# A nanobody against a RidA family protein, swap by swap

The target was a RidA family protein from Bacteroidota, possibly one domain of a larger chain.

Target sequence: MDANGQPSSADMRTQLLLTINNLEELIKSAGYDCKGIVRLNVYTTSVQDFFSTCMEVYQDFLHKHGIKQATPLLEVKGLFATLTVELEATVVR

Its site included a helical face carrying Leu26, Ile27, Ser29 and Ala30, a strand running through Glu86, Leu87, Glu88 and Ala89, neighbouring Tyr43, and loop residues such as Met1 and Phe80.

Starting nanobody: QVQLQESGGGLVQTGGSLRLSCKASGRTSGIFAMAWSRQAPGKQREFVASIIRANGKTYYSGSVKGRFTVSRDNAKETVYLQMNDLKPEDSAVYYCAASEKIRTNYYLDRYDYWGRGTQVTVSS

The two are predicted to dock like this:
Amino acid sequence: MDANGQPSSADMRTQLLLTINNLEELIKSAGYDCKGIVRLNVYTTSVQDFFSTCMEVYQDFLHKHGIKQATPLLEVKGLFATLTVELEATVVR
Amino acid sequence: QVQLQESGGGLVQTGGSLRLSCKASGRTSGIFAMAWSRQAPGKQREFVASIIRANGKTYYSGSVKGRFTVSRDNAKETVYLQMNDLKPEDSAVYYCAASEKIRTNYYLDRYDYWGRGTQVTVSS
């Protein structure tokens, strides 16, 4: 999703950067810290494209917040509109 | 464990309005977002609207945007769906849903808890 909450048509790496920013803001606005992430699911329209173009960005995000848990990467036929990646977190205080 | 109970469904004429309510009970403190979905006979359940507890941000399907408004009363643990300018194609069982997970996309119909639904019928 872009800054206005509309689906982005950008490539998967750019979408992941936007999605990470959205997730961080949602966690903060809910009164949590990303260090509290205990489960993180990644949904993608292509596992192959994610490995090819997104791993550096994704690993930087995990490092930034000290996330050490295994994070499932799940391939789906499609996401909303033009989205190619989505993040879903369970967070504790 | 969260339980969701919808109310406010019924019969209304085209162009009319209804307000649905969904009360959450049980361990509700962990709810991050609540949503409405609907299912018409012979069709798949589809997303209608959602609202995030922390920031109040709302999301709407294209078919209802501008006609429906989702809102939340956190003190009552209740979410509302104000449905205006109703059309026969809005006839469906409307389901309330809730999620404890923080997701970057609340347009999808993936939620942890679901209500039993309330029937809305729009006559011509």

Numbering runs sequentially along each chain, not by an antibody scheme. The nanobody began with its CDR3 loop along the target's strand, while Phe32 in CDR1 and Ala54 in CDR2 rested against the target's Ala30.

Nothing was tested at the bench: all structures and effects on binding were computed. Each mutant was made from, and compared with, the baseline, meaning the best design up to that point. Every swap was in the binder.

## Mutant 1

Changing Tyr107 to Ser in CDR3 was predicted to be neutral. Tyrosine had lain against the target's Met1 and Phe80, whereas serine reached only Phe80. The large ring seemed dispensable in this setting, and the baseline stayed as it was.

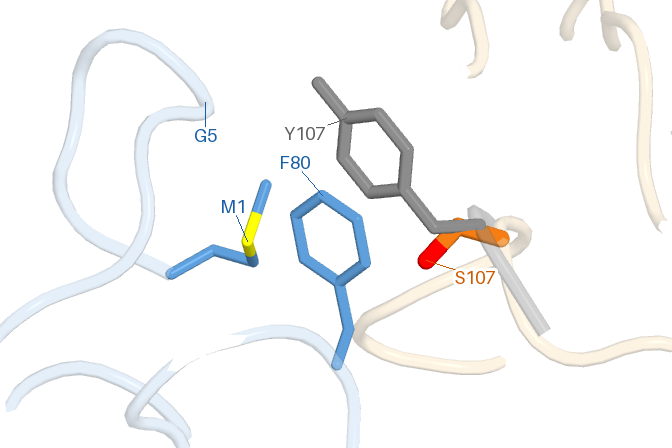
Tyr107 to Ser near Met1, Gly5 and Phe80, with the old side chain gray, the new one orange and target residues blue. Each close-up shows one of several predicted models, with close polar atoms joined by dashes; the text follows the consensus of the predictions, so the two can differ.

## Mutant 2

The CDR2 swap Ala54 to His was predicted to be beneficial. Alanine had touched only the target's Ala30. Histidine kept that contact, leaned on the target's Ser29 and hydrogen-bonded to it. A longer, polar side chain probably made fuller use of this part of the helix. His54 joined the baseline.

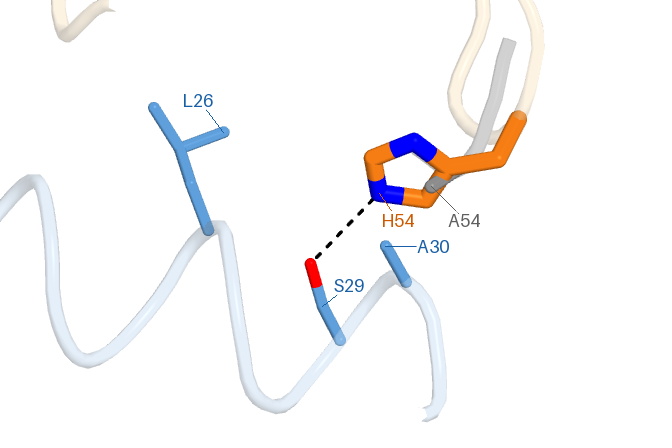
Ala54 to His with the target's Leu26, Ser29 and Ala30.

## Mutant 3

Together, Arg103 to Asn and Tyr107 to Lys in CDR3 were predicted to be strongly deleterious. Asn103 replaced a salt bridge to the target's Glu88 with hydrogen bonds to Glu86 and Glu88. Lys107 still met the target's Phe80, but brought a charge to a nonpolar surface. The binder's His54 also lost its hydrogen bond. Neither swap could be blamed individually, and neither was kept.

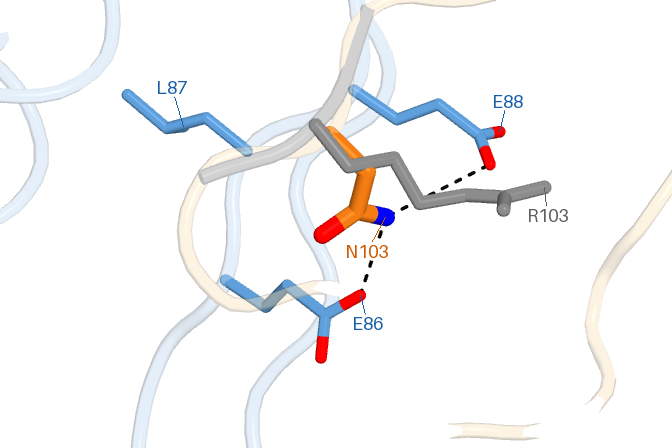
Arg103 to Asn beside the target's Glu86, Leu87 and Glu88.

## Mutant 4

Pairing Arg103 to Lys with Arg110 to Asp, also in CDR3, was predicted to be very harmful. Both arginines had formed salt bridges with the target's Glu88, and Arg110 had rested on its Tyr43. The mutant could not be placed reliably, so its contacts were unknown, although aspartate near the target's glutamates would plausibly be repelled. The pair was dropped.

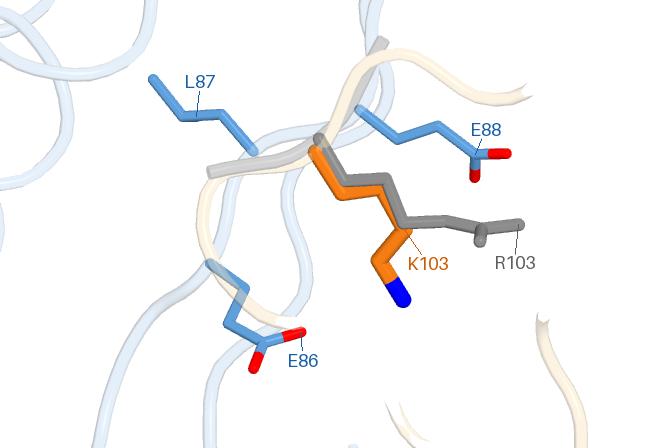
Arg103 to Lys and the target's Glu86, Leu87 and Glu88.

## Mutant 5

Two CDR3 swaps, Thr104 to Ser and Leu108 to Ser, were jointly predicted to be helpful. Threonine had pressed against the target's Thr19, Asn22 and Leu23. Serine kept only Thr19 of these but hydrogen-bonded to the backbone of the target's Leu87, including through its own backbone. Shedding a methyl group may have eased this strand-like pairing.

Leu108 had only grazed the target's Leu79 and Glu86, and Ser108 grazed Glu86, so little packing was sacrificed. Both serines entered the baseline, their separate contributions unknown.

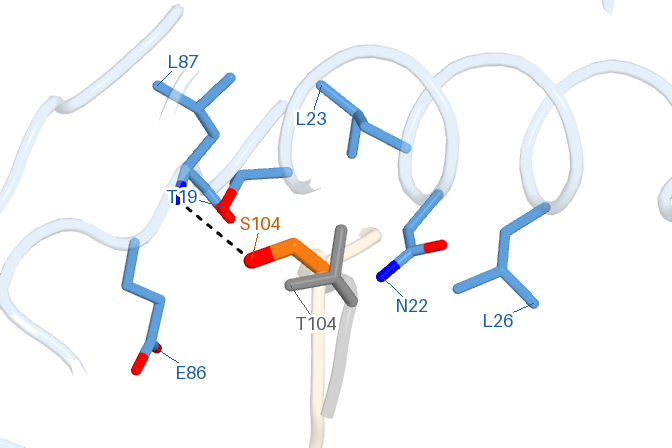
Thr104 to Ser among the target's Thr19, Asn22, Leu23 and Leu87.

## Mutant 6

On its own, Tyr107 to Asp was predicted to be severely deleterious. Aspartate lost the target's Met1 and kept Phe80. Serine had done the same harmlessly in mutant 1, so the likelier cost was placing a charge against a nonpolar patch. Tyr107 remained.

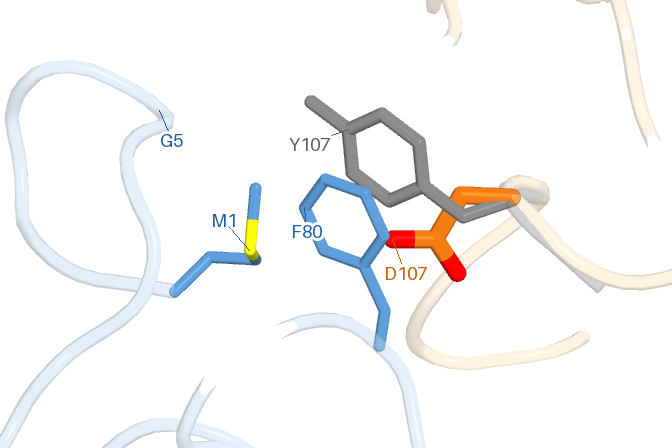
Tyr107 to Asp near the target's Met1, Gly5 and Phe80.

## Mutant 7

Arg103 to Lys, this time alone, was predicted to be harmless. In this baseline arginine formed salt bridges with the target's Glu86 and Glu88. Lysine merely lay against Glu88, while the binder's Asn105 gained a hydrogen bond to Glu86. Those bridges therefore looked replaceable, pointing to Asp110 as the likelier problem in mutant 4. The baseline was unchanged.

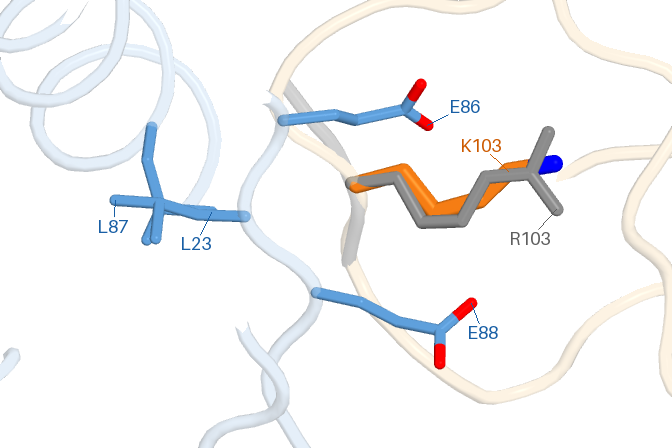
Arg103 to Lys with the target's Leu23, Glu86, Leu87 and Glu88.

## Mutant 8

The combination of Arg103 to Val and Ser108 to Lys was predicted to be harmful. Valine touched the target's Glu86 and Glu88, but its side chain could offer them neither charge nor hydrogen bonds. Lys108 only brushed those glutamates and formed no salt bridge. Leaving acidic groups with poorer partners may have been the cost, and neither swap was retained.

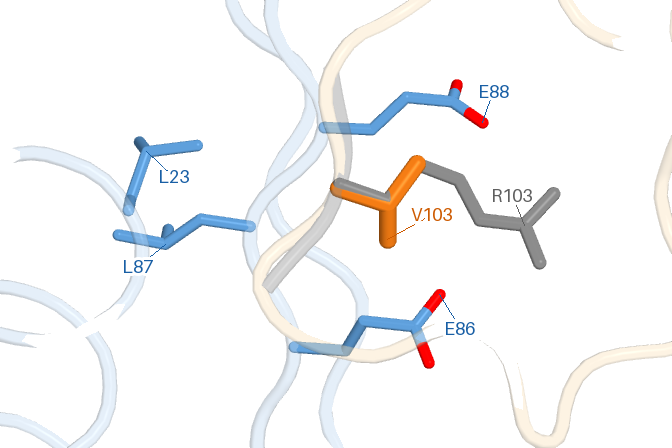
Arg103 to Val facing the target's Glu86, Leu87 and Glu88.

## Mutant 9

Swapping the binder's Ser29 to Phe in CDR1, along with Tyr107 to His, was predicted to be neutral. Neither residue at position 29 made lasting contact with the target. His107 preserved tyrosine's contacts with the target's Met1 and Phe80, suggesting that a smaller, largely uncharged ring could serve there. The baseline stood.

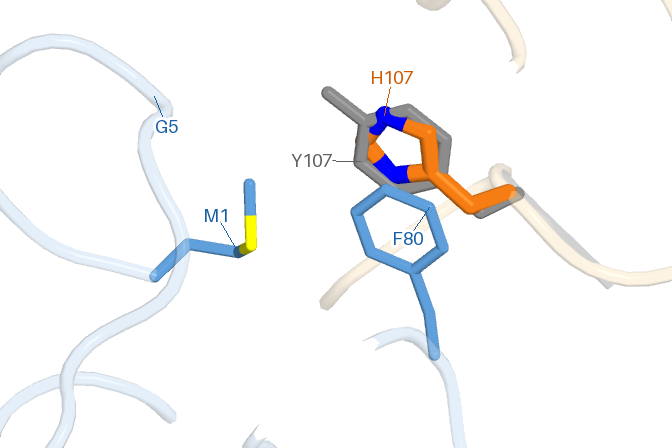
Tyr107 to His near the target's Met1, Gly5 and Phe80.

## Mutant 10

Lys101 to Gly with Arg110 to Leu, both in CDR3, was predicted to be deleterious. Lysine had lain along the target's Glu88, which glycine scarcely reached. Leu110 kept the contact with the target's Tyr43 but lost the salt bridge to Glu86, and the binder's Asp112 now sat near the like-charged Glu88. Removing positive charge probably suited this acidic strand poorly, so Lys101 and Arg110 stayed.

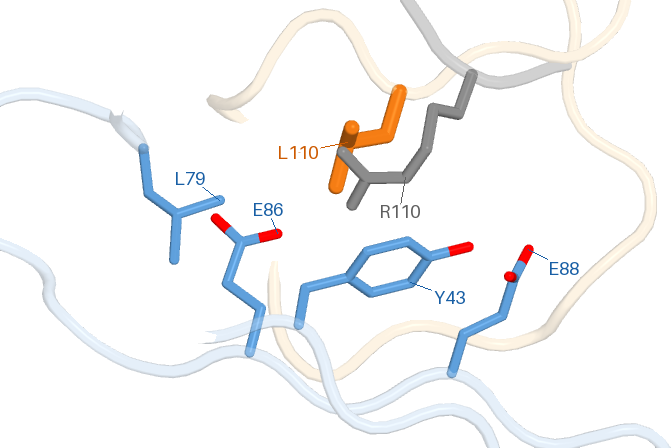
Arg110 to Leu among the target's Tyr43, Leu79, Glu86 and Glu88.

## Mutant 11

Combining Arg103 to Asn with Tyr106 to Leu in CDR3 was predicted to be beneficial. Asn103 gave up arginine's salt bridges but hydrogen-bonded to the target's Glu86, while the binder's Lys101 gained a salt bridge to Glu88. Tyr106 had held no stable contact, whereas leucine settled against the target's Leu26, a natural hydrophobic match.

Both swaps were carried forward, with neither isolated as the cause. Asn103 had also appeared in mutant 3, which cast suspicion on Lys107 there.

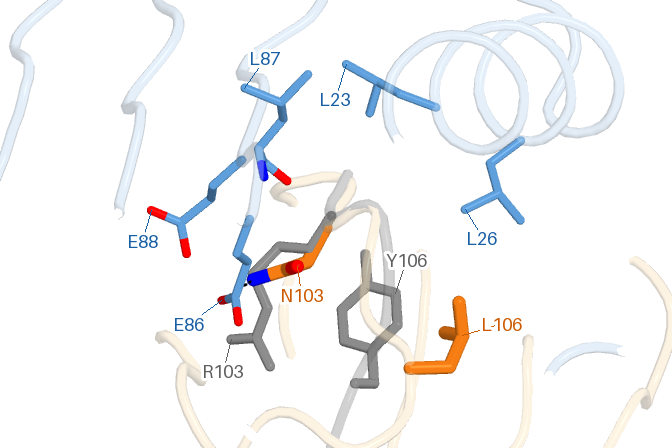
Arg103 to Asn and Tyr106 to Leu with the target's Leu26, Glu86 and Glu88.

## Mutant 12

The single CDR3 swap Asn105 to Arg was predicted to be highly harmful. Asparagine had nestled against the target's Leu83 and Glu86, hydrogen-bonding to the latter. With arginine, no trustworthy pose emerged. Despite its attractive charge, it may have been too long for the space. Asn105 was retained.

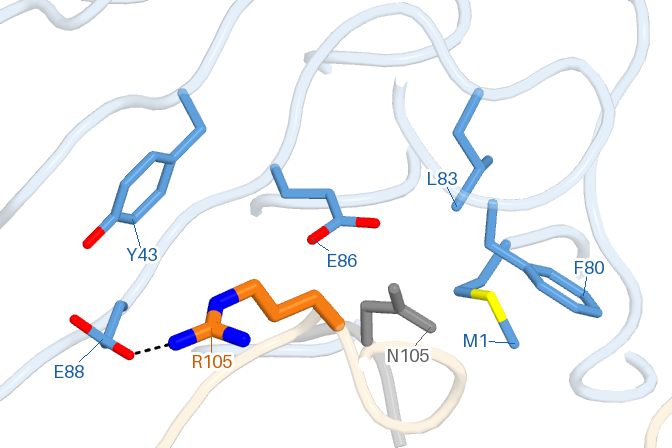
Asn105 to Arg near the target's Phe80, Leu83, Glu86 and Glu88.

## Mutant 13

Introducing Phe32 to Leu in CDR1 alongside Tyr107 to Trp was predicted to be strongly deleterious. The binder's Phe32 had covered the target's Leu26 and Ala30, but leucine met the target's Tyr32 instead. Trp107 added the target's Gly5 to Met1 and Phe80. Meanwhile, the binder's His54 lost a hydrogen bond and Lys101 its salt bridge. Either swap could have shifted the binder, and both were discarded.

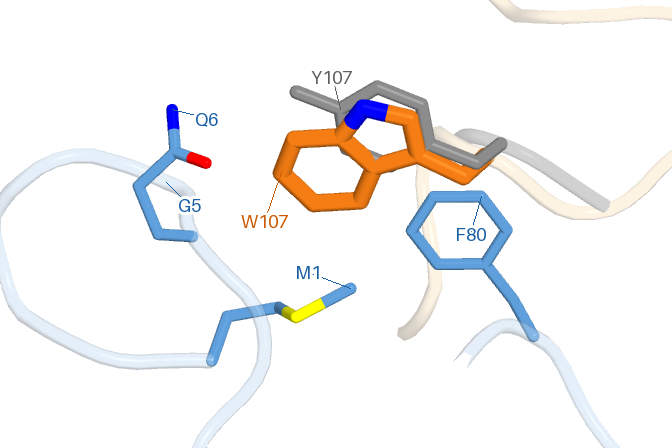
Tyr107 to Trp beside the target's Met1, Gly5, Gln6 and Phe80.

## Mutant 14

His54 to Leu plus Asn103 to Asp was predicted to be very harmful. Leucine kept the target's Ala30 but could not reproduce histidine's hydrogen bonds to the target's Ser29. Asp103, in place of a hydrogen-bond donor, put negative charge beside the target's Glu86 and Glu88. The binder's Lys101 and Ser108 also lost their bonds to those glutamates. Both swaps plausibly contributed, and the baseline held.

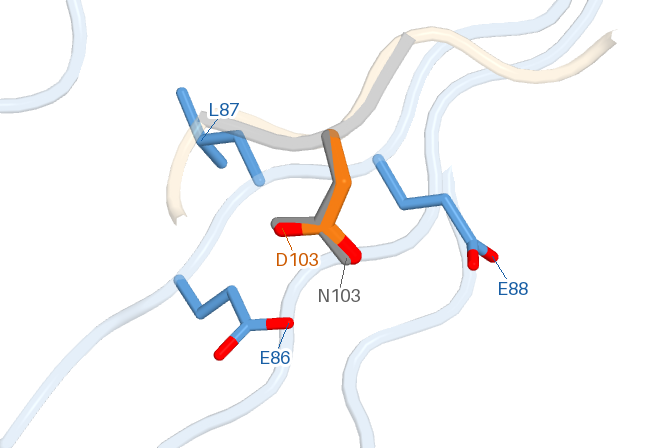
Asn103 to Asp facing the target's Glu86, Leu87 and Glu88.

## Mutant 15

Changing His54 to Asn and, in CDR3, Ile102 to Lys was predicted to be severely deleterious. Histidine had bonded to the target's Ser29. Isoleucine had sat among the target's Leu26, Ile27 and Tyr32, pairing its backbone with Ala89. The mutant's placement was too uncertain to read contacts from. Burying lysine in that hydrophobic cluster was a likely cost, though Asn54 could not be cleared. Neither was adopted.

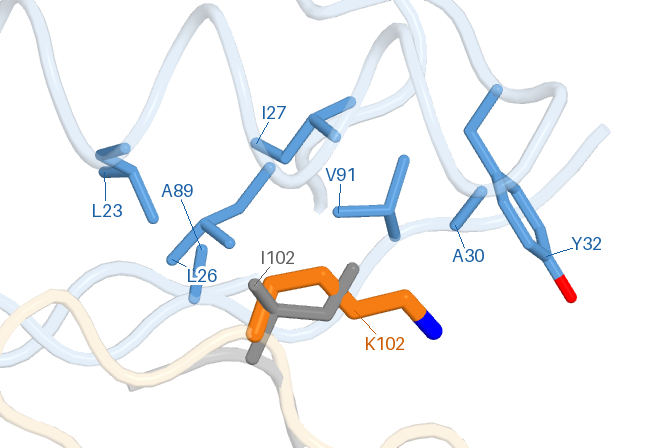
Ile102 to Lys among the target's Leu26, Ile27, Tyr32 and Ala89.

## Mutant 16

Leu106 to Ala together with Tyr107 to Lys was predicted to be highly harmful. Alanine no longer reached the target's Leu26. Lysine still touched the target's Met1 and Phe80, but again set a charge against them. Lost hydrophobic packing, that charge or both could explain the result. The baseline was kept.

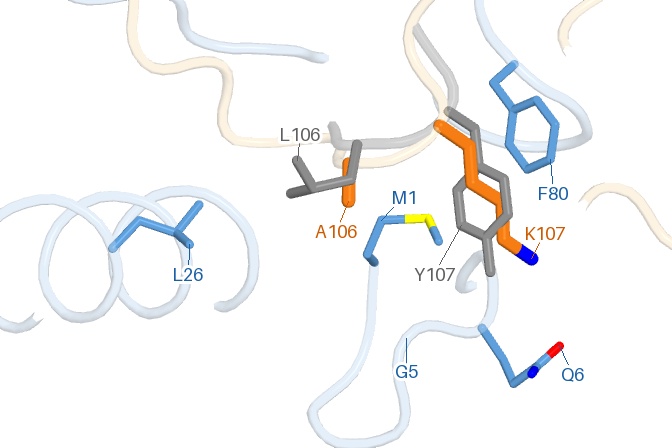
Tyr107 to Lys and Leu106 to Ala with the target's Met1, Leu26 and Phe80.

## Mutant 17

The pair Phe32 to Ala and Tyr107 to Ser was predicted to be strongly deleterious. Ala32 lost the target's Leu26 and Ala30, Ser107 lost its Met1 and Phe80, and the binder's His54 stopped hydrogen-bonding to the target's Ser29. Since Ser107 had been tolerated in an earlier baseline, losing Phe32 was the likelier cause. Neither swap was kept.

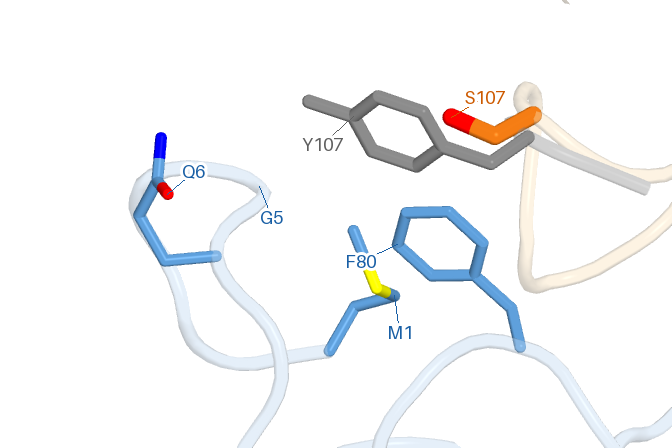
Tyr107 to Ser near the target's Met1, Gly5, Gln6 and Phe80.

## The final design

The best design overall was mutant 11, carrying Ala54 to His, Arg103 to Asn, Thr104 to Ser, Tyr106 to Leu and Leu108 to Ser. It was predicted to be far better than the starting nanobody, with a confidently modelled interface.

Final nanobody: QVQLQESGGGLVQTGGSLRLSCKASGRTSGIFAMAWSRQAPGKQREFVASIIRHNGKTYYSGSVKGRFTVSRDNAKETVYLQMNDLKPEDSAVYYCAASEKINSNLYSDRYDYWGRGTQVTVSS

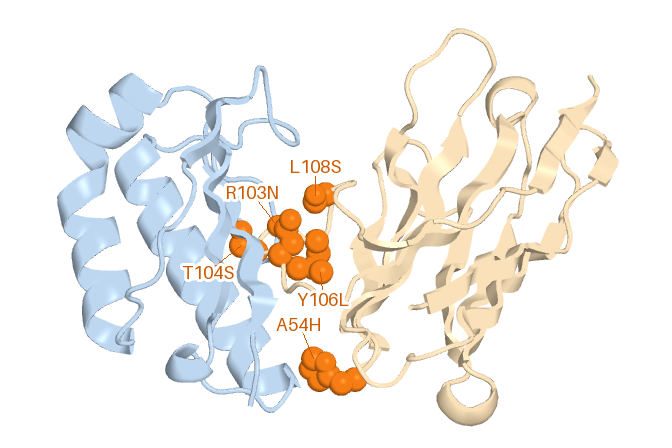
The final complex, with the target pale blue, the binder pale orange and side chains that differ from the start as orange spheres.

## What this target wants from a binder

On the target's helix, the predictions favored hydrophobic side chains around Leu26, supplied by the binder's Phe32, Ile102 and Leu106, and histidine at binder position 54 to hydrogen-bond with the target's Ser29.

Along the strand, they favored backbone pairing from binder positions 102 and 104 to the target's Ala89 and Leu87. The target's Glu86 and Glu88 were best served by positive charges at binder positions 101 and 110 and compact polar residues at 103, 105 and 108. Against the target's Met1 and Phe80, tyrosine or histidine suited binder position 107.

The predictions argued against charge at binder positions 102 and 107, acidic residues at 103 and 110, arginine at 105, and shrinking Phe32 or Leu106. Only the warnings about Asp107 and Arg105 came from single swaps; the others were inferred from pairs.